# Designing a minibinder against a response regulatory domain

A glutamate stood out at this site, a lone charge within a run of isoleucines and leucine on an exposed β-strand. The strand belonged to the target, a response regulatory domain-containing protein from unclassified Nitrososphaerota.

Target sequence: MSTHLRILIAEDEDKIAESYRIVLKSSGHEVKITKDGQSCVDAYMEELKRIRQERKPANYSKDQQVYTPFDVVLMDYRMPVMDGMEAARRILTAVPGQRIVFASAYLKETLLDSLRHLNRIIELISKPFSLDQLVAVVEDEHLYNQLQKLNVDC

Starting minibinder, 83 residues: MSEMEKDGVELLVKLIKTKSGDPVFKFFIKSKVGLFRISITEEQIKQFAELMSYLYKENSGEDISVEELKKELLEMIEEVLKQ

Co-folded model of the target and the binder:
């Protein structure tokens, strides 16, 4: 049984964004597309507000503030209006545990920006990549500590 | 997975198989400047080696050549492809 993820995508090029939507939806995921950093933040905050209104104290886990509106935010690094790093900063200020994956052709530049603007944990997929590679990376949610623990416990 | 620790930087690599068979290599990097998860293809190894050269310099001040890092990173990739 495949994983079902709720995915927010910030990608300004229409043909690229539609190809991401098609492949991720065909893999069983929910996808919302936005075209720039500001639109991404707006969609994120709207969904955050919606889930907080629907999760009344009587029917929620005690960690309600850590519930994320999306399982992953796929963020193109360079976009018009507001770049992906500023969008990520605003999202992580609101929800520090949100998984954000940057898609970038500029590994060093993206890393340096993340160190200046974000916490020290970033996730990045290097362009260019195929649609199958995108799906596989998005679906792979393993954290560094989890992988080290698995190696040790084996 | 394959791993390397050098100059206070810990590096793990995981092979991510795809439906088409075109793999992605997910690198987990632990250093005093940060924790990073970076997914690359083999064709992007030079760009990744340039990033790692920068990270080693920031982490320990060591100037490790991009060519030496490419060699070591390719060895890690070959190891995970063998299992």
């Amino acid at each position: 049984m495949s994983t079902h993820l709720r995915i927010l995508i910030a990608e300004d090029e229409d043909k690229i964004a539609e190809s991401y939507r098609i492949v991720l939806k065909s893999s069983g995921h929910e996808v919302k597309i936005t075209k720039d950093g500001q639109s991404c933040v707006d969609a994120y905050m709207e969904e955050l507000k919606r889930i907080r209104q629907e999760r009344k104290p009587a029917n929620y886990s005690k960690d309600q503030q850590v519930y994320t509106p999306f399982d992953v935010v796929l963020m193109d690094y360079r976009m018009p209006v507001m770049d992906g790093m500023e969008a990520a900063r605003r999202i992580l200020t609101a929800v520090p545990g949100q998984r954000i994956v940057f898609a970038s052709a500029y590994l060093k530049e993206t890393l340096l920006d993340s160190l200046r603007h974000l916490n020290r944990i970033i996730e990045l997929i290097s362009k260019p990549f195929s649609l199958d590679q995108l799906v596989a990376v998005v679906e792979d949610e393993h954290l560094y500590n989890q992988l080290q623990k698995l190696n040790v416990d084996c | 997975m394959s791993e390397m620790e050098k100059d206070g930087v810990e590096l793990l690599v995981k092979l991510i198989k795809t439906k088409s068979g075109d793999p992605v290599f997910k690198f987990f990097i632990k250093s005093k400047v940060g924790l990073f998860r970076i997914s690359i293809t083999e064709e992007q190894i030079k760009q990744f080696a340039e990033l790692m050269s920068y990270l080693y310099k920031e982490n320990s001040g060591e100037d490790i050549s991009v060519e030496e890092l490419k060699k070591e990173l390719l060895e890690m990739i070959e190891e995970v492809l063998k299992q």

The binder's fourth strand paired with this target strand, which carried the glutamate, Glu123. On one side, the binder's helix met target Leu107, Lys108 and Leu111. On the other, its sheet covered the target from Asp132 to Asn151.

All structures and outcomes here came from computed predictions, not from measurements. Each variant was compared with the parent sequence, meaning the best design up to that point.

## The paired strand and its flanks

Introduced together, serine 20 to lysine and valine 33 to glutamate were a predicted setback for binding. In one binder loop, Lys20 traded hydrogen bonds to target Asp132 for a salt bridge. In another, Glu33 lay against target Leu115, possibly a poor setting for a charge.

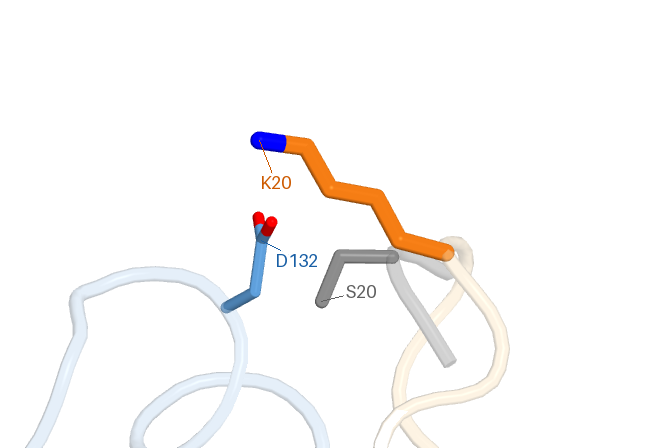
Serine 20 to lysine beside target Asp132, with the old side chain gray, the new one orange and the target blue. Each close-up shows one of several predicted models, with close polar atoms joined by dashes; the description keeps to bonds found in a majority of the models.

With arginine 37 to tyrosine and leucine 51 to glutamate, predicted affinity decreased sharply. Binder Arg37 had formed a salt bridge with target Glu123, while Leu51 on the binder's helix had rested against target Leu107, Lys108 and Leu111. No reliable complex emerged, so the lost charge pair and the acid facing a greasy patch were only plausible causes.

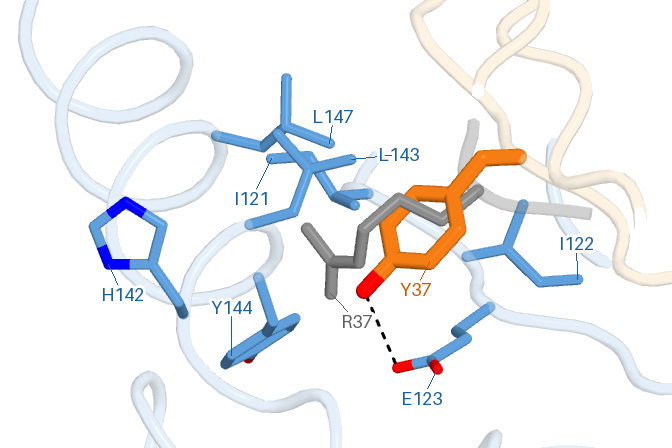
Arginine 37 to tyrosine, with target Glu123, Leu143 and Tyr144.

Lysine 14 to glutamate with phenylalanine 36 to methionine appeared detrimental to modelled binding. Binder position 14 went from a salt bridge with target Asp140 to a likely repulsion. Binder Met36 kept target Leu111 and reached Leu124, but gave up the ring's contacts with Leu115 and Ile122.

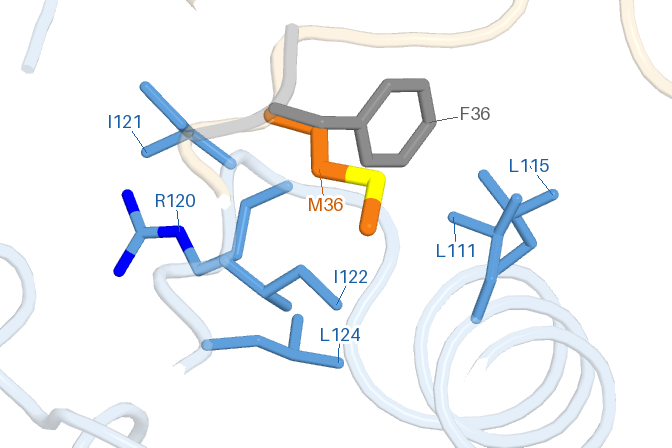
Phenylalanine 36 to methionine among target Leu111, Leu115, Ile122 and Leu124.

Isoleucine 16 to tyrosine and serine 39 to isoleucine were a large setback for predicted binding, leaving the binder's placement uncertain. Binder Ile16 had covered target Ala136, Val137 and Asp140, and binder Ser39 had sat in the paired strand against target Ile125 and Val137. Either larger side chain may have crowded the interface.

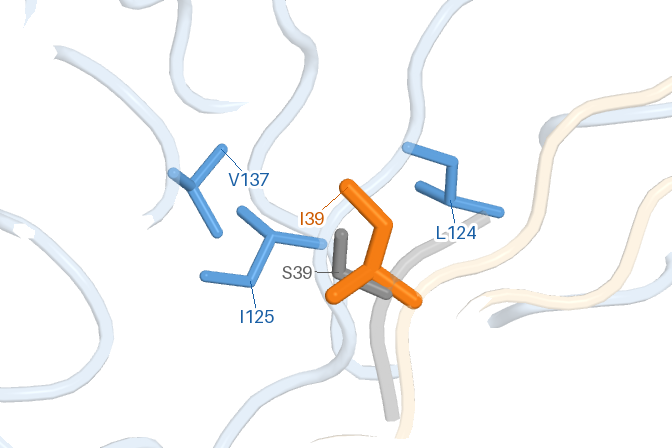
Serine 39 to isoleucine, with target Leu124, Ile125 and Val137.

For the variant with isoleucine 16 to leucine and valine 33 to leucine, computed affinity increased. Binder Leu16 touched the same target residues as before, perhaps with a better-fitting shape, and binder Leu33 gained a backbone hydrogen bond to target Arg120. Neither could be credited alone, and both entered the parent sequence.

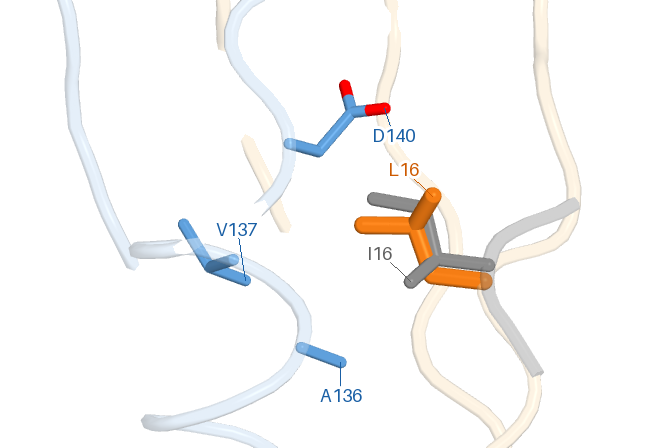
Isoleucine 16 to leucine, with target Ala136, Val137 and Asp140.

## The face of the sheet

Leucine 12 to isoleucine with leucine 16 to tyrosine appeared highly detrimental in the prediction, which gave no trustworthy arrangement of the chains. Binder Leu12 had contacted target Tyr144. Since tyrosine at binder position 16 had again accompanied such a result, its ring was probably too large for the surface around target Val137.

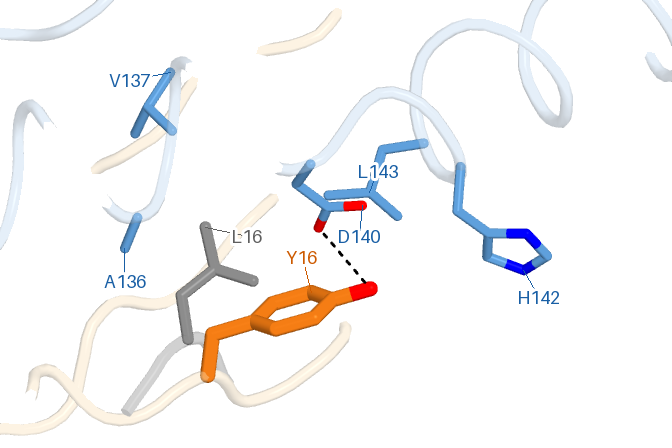
Leucine 16 to tyrosine, with target Ala136, Val137, Asp140 and His142.

Arginine 37 to methionine and glutamine 44 to isoleucine were a large predicted setback. Binder Met37 preserved the strand pairing but could not form the salt bridge to target Glu123. In the following loop, Ile44 lost glutamine's hydrogen bonds to the backbone of target Ser126, Lys127 and Pro128. Both made new nonpolar contacts, which apparently could not replace the polar ones.

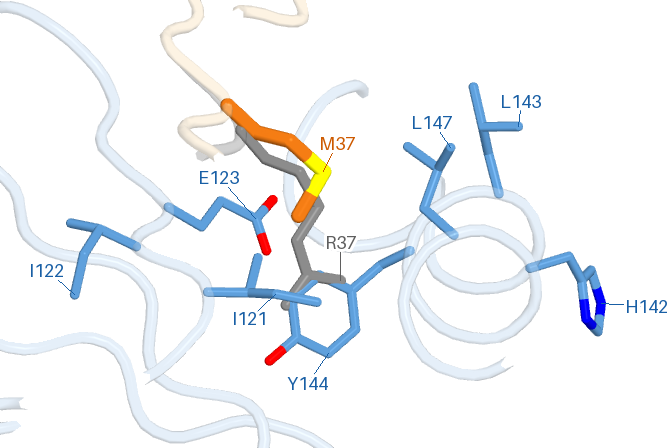
Arginine 37 to methionine, with target Glu123, Tyr144 and Leu147.

With methionine 1 to aspartate and phenylalanine 28 to arginine, expected affinity was maintained, and the parent sequence stayed. Binder Met1 had touched target Leu147, and binder Phe28 had lain against target Leu143, Tyr144 and Leu147. Neither replacement held a lasting contact, which suggested that this packing was dispensable.

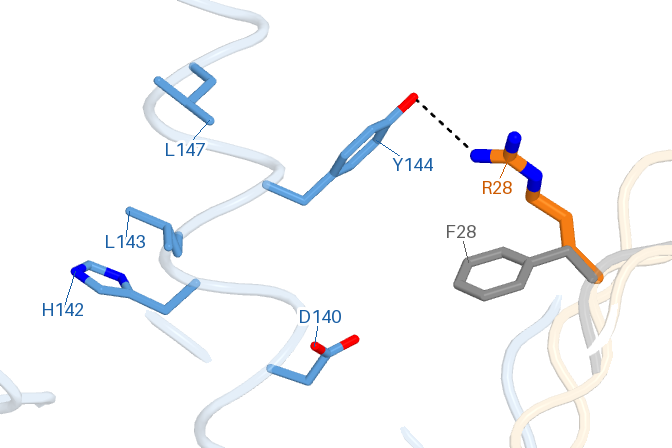
Phenylalanine 28 to arginine, with target Leu143, Tyr144 and Leu147.

## The leucine-rich patch and the neighbouring strands

Leucine 33 to alanine with phenylalanine 48 to leucine appeared detrimental to computed binding. Binder Ala33 touched target Leu115 but lost the backbone hydrogen bond to Arg120. On the binder's helix, Leu48 hardly reached target Leu107, which the ring had contacted. Shrinking either side chain may have loosened this flank.

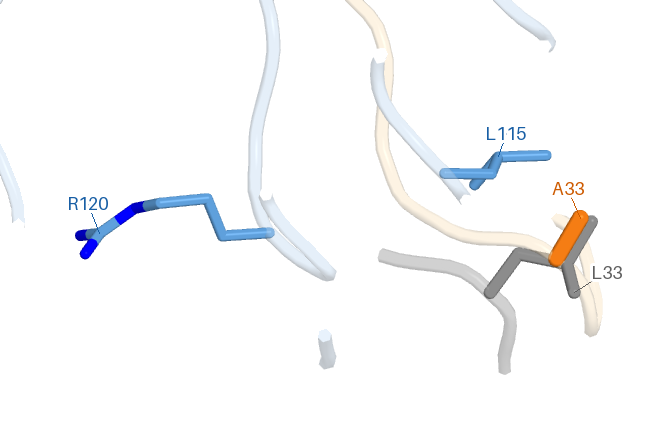
Leucine 33 to alanine, with target Leu115 and Arg120.

Leucine 16 to aspartate and leucine 51 to histidine were a severe setback for predicted binding, and no dependable complex was obtained. Judging from the parent sequence, binder Asp16 would have faced target Ala136, Val137 and the like-charged Asp140. Binder His51 would have brought a polar ring to target Lys108 and Leu111.

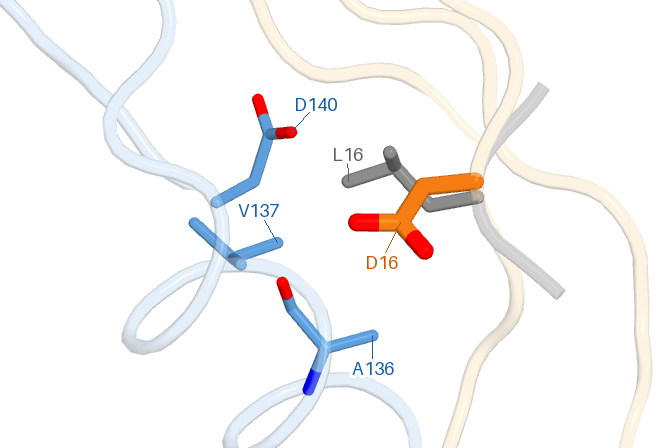
Leucine 16 to aspartate, laid onto the earlier design's pose, with target Ala136, Val137 and Asp140.

The variant with leucine 12 to glutamate and leucine 51 to alanine maintained its predicted affinity and was not carried forward. Binder Glu12 let go of target Tyr144, while binder Ala51 reached target Leu107 and Lys108. Position 51 thus seemed not to need bulk, so any harm from glutamate or histidine there more likely reflected polarity or shape.

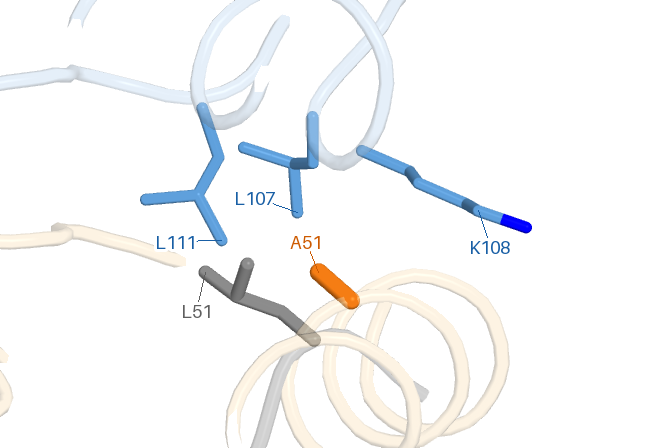
Leucine 51 to alanine, with target Leu107, Lys108 and Leu111.

Phenylalanine 28 to valine with phenylalanine 36 to tyrosine appeared detrimental to modelled binding. Binder Val28 retained only target Leu147, whereas binder Tyr36 kept target Leu111, Leu115 and Ile122. Because the packing at position 28 had earlier been lost without evident cost, the new hydroxyl among nonpolar residues was a reasonable suspect, though the contacts did not settle it.

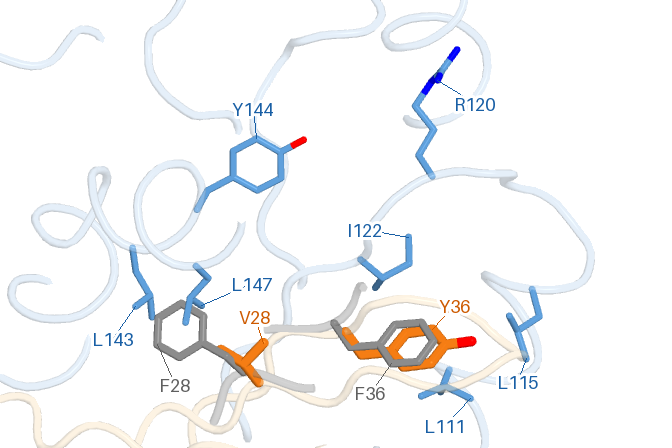
Phenylalanine 36 to tyrosine and phenylalanine 28 to valine, with target Leu111, Leu115, Ile122, Tyr144 and Leu147.

## The acidic residues and the rim

Arginine 37 to tyrosine and leucine 55 to tyrosine were a predicted setback. Binder Tyr55 still touched target Leu111. Binder Tyr37 kept the strand pairing and met target Ile121 and Leu143, but the salt bridge to Glu123 was gone, a likely cost. Backbone hydrogen bonds from a binder loop to target Asp132 and Gln133 also disappeared.

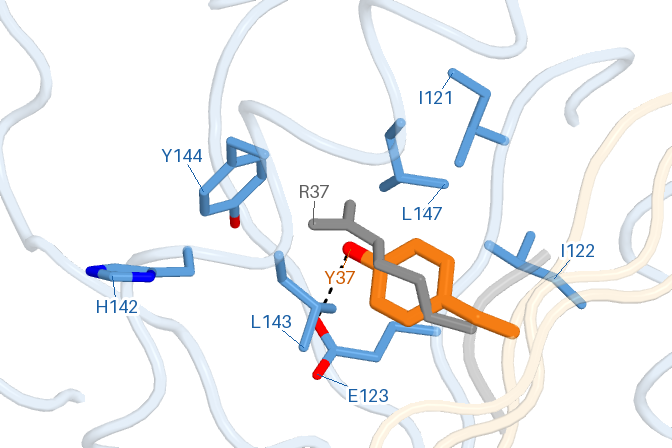
Arginine 37 to tyrosine, with target Ile121, Glu123 and Leu143.

With glutamate 10 to serine and lysine 14 to arginine, computed affinity increased. On the binder's second strand, Ser10 rested against target Tyr144, where glutamate had made a hydrogen bond. Binder Arg14 kept the salt bridge to target Asp140 and exchanged a hydrogen bond to His142 for packing against His142 and Leu147, perhaps helped by its broad guanidinium group. Binder Arg37 also gained a hydrogen bond to the backbone of target His142. Both changes entered the parent sequence, their separate contributions unknown.

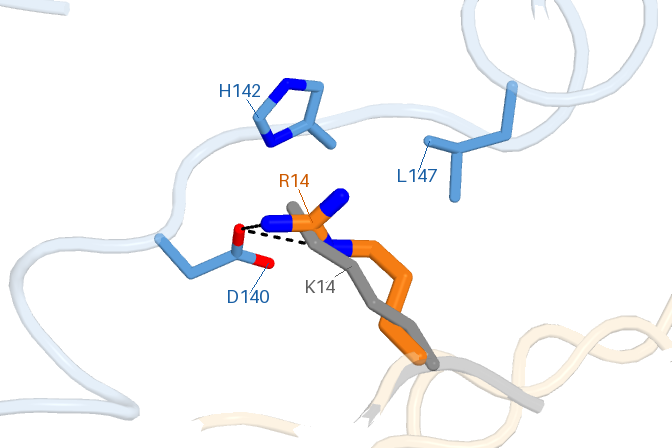
Lysine 14 to arginine, with target Asp140, His142 and Leu147.

Aspartate 22 to glutamate with glutamine 47 to lysine appeared inconsequential for predicted binding, and neither was kept. Binder Glu22 retained the backbone hydrogen bond to target Gln133 but lost the side-chain one. Binder Lys47 bonded to target Ser126 and the backbone of Ala105 and Lys127 instead of the backbone of Leu107, possibly an even exchange.

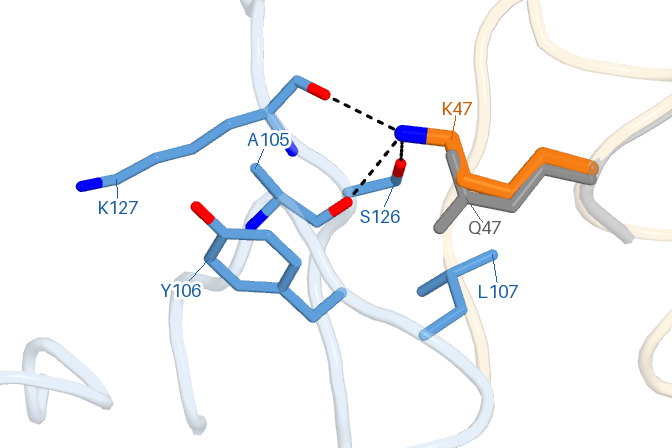
Glutamine 47 to lysine, with target Ala105, Leu107, Ser126 and Lys127.

Threonine 18 to serine and tyrosine 54 to phenylalanine were neutral for modelled binding, leaving the parent sequence in place. Binder Ser18 still touched target Asp132 and Gln133, although nearby backbone hydrogen bonds to them were lost. Binder Phe54 kept target Lys108 but not Leu112. These rim contacts seemed forgiving.

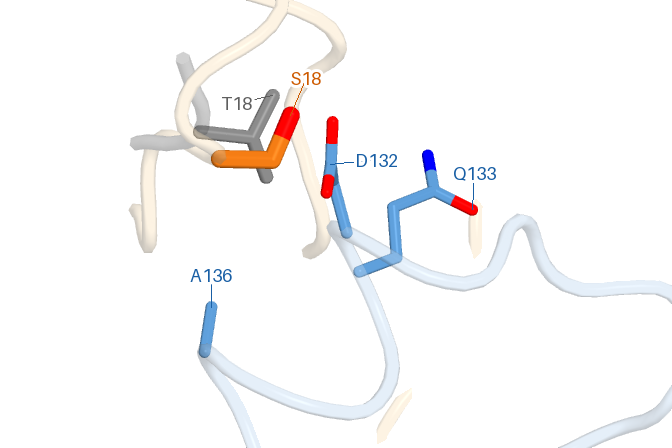
Threonine 18 to serine, with target Asp132, Gln133 and Ala136.

When threonine 18 to serine came with arginine 37 to isoleucine, predicted affinity decreased. Binder Ser18 again kept its contacts. Binder Ile37 held the strand pairing but lost the salt bridge to target Glu123 and the hydrogen bond to the His142 backbone. As the serine had been tolerated in the previous variant, losing arginine was the likelier cause.

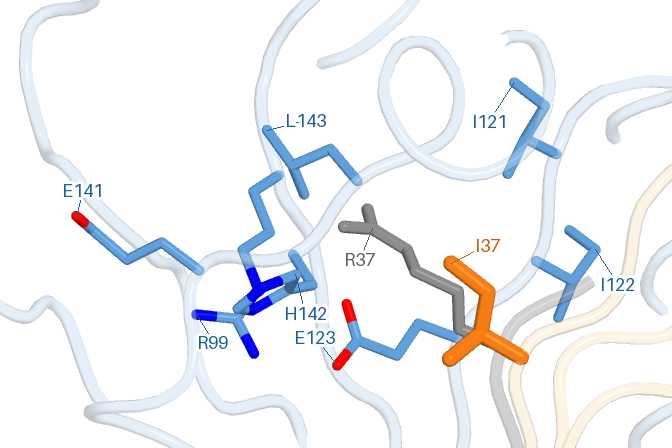
Arginine 37 to isoleucine, with target Arg99, Glu123 and His142.

## The interface as a whole

The best design combined glutamate 10 to serine, lysine 14 to arginine, isoleucine 16 to leucine and valine 33 to leucine. It was predicted to bind better than the starting design, and its interface was modelled with confidence.

Final sequence: MSEMEKDGVSLLVRLLKTKSGDPVFKFFIKSKLGLFRISITEEQIKQFAELMSYLYKENSGEDISVEELKKELLEMIEEVLKQ

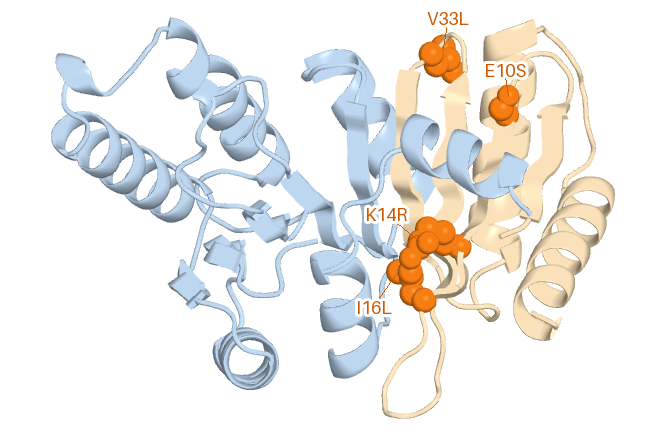
The whole final complex, with the target pale blue, the binder pale orange and side chains that differ from the start as orange spheres.

The predictions favored a binder whose residues 35 to 39 paired with the target's exposed strand, with positive side chains meeting the target's acids. Arginine at binder position 37 served Glu123, and every variant replacing it fared worse, even when the pairing survived. Binder position 14 suited a base facing target Asp140, with arginine in the best design.

The favored nonpolar binder residues were leucine at 16 against target Ala136 and Val137, phenylalanine at 36 against target Leu111, Leu115 and Ile122, leucine at 33, phenylalanine at 48, and leucine or alanine at 51. Glutamine at 44 supplied hydrogen bonds to the target's backbone. Binder positions 1, 12, 18, 22, 28, 47 and 54 each tolerated a substitution.

Since changes came in pairs, single-position preferences remained inferences. With that caution, the predictions favored avoiding tyrosine or aspartate at binder position 16, an acid at 14, glutamate or histidine at 51, and hydrophobic replacements for the polar side chains at 37 and 44.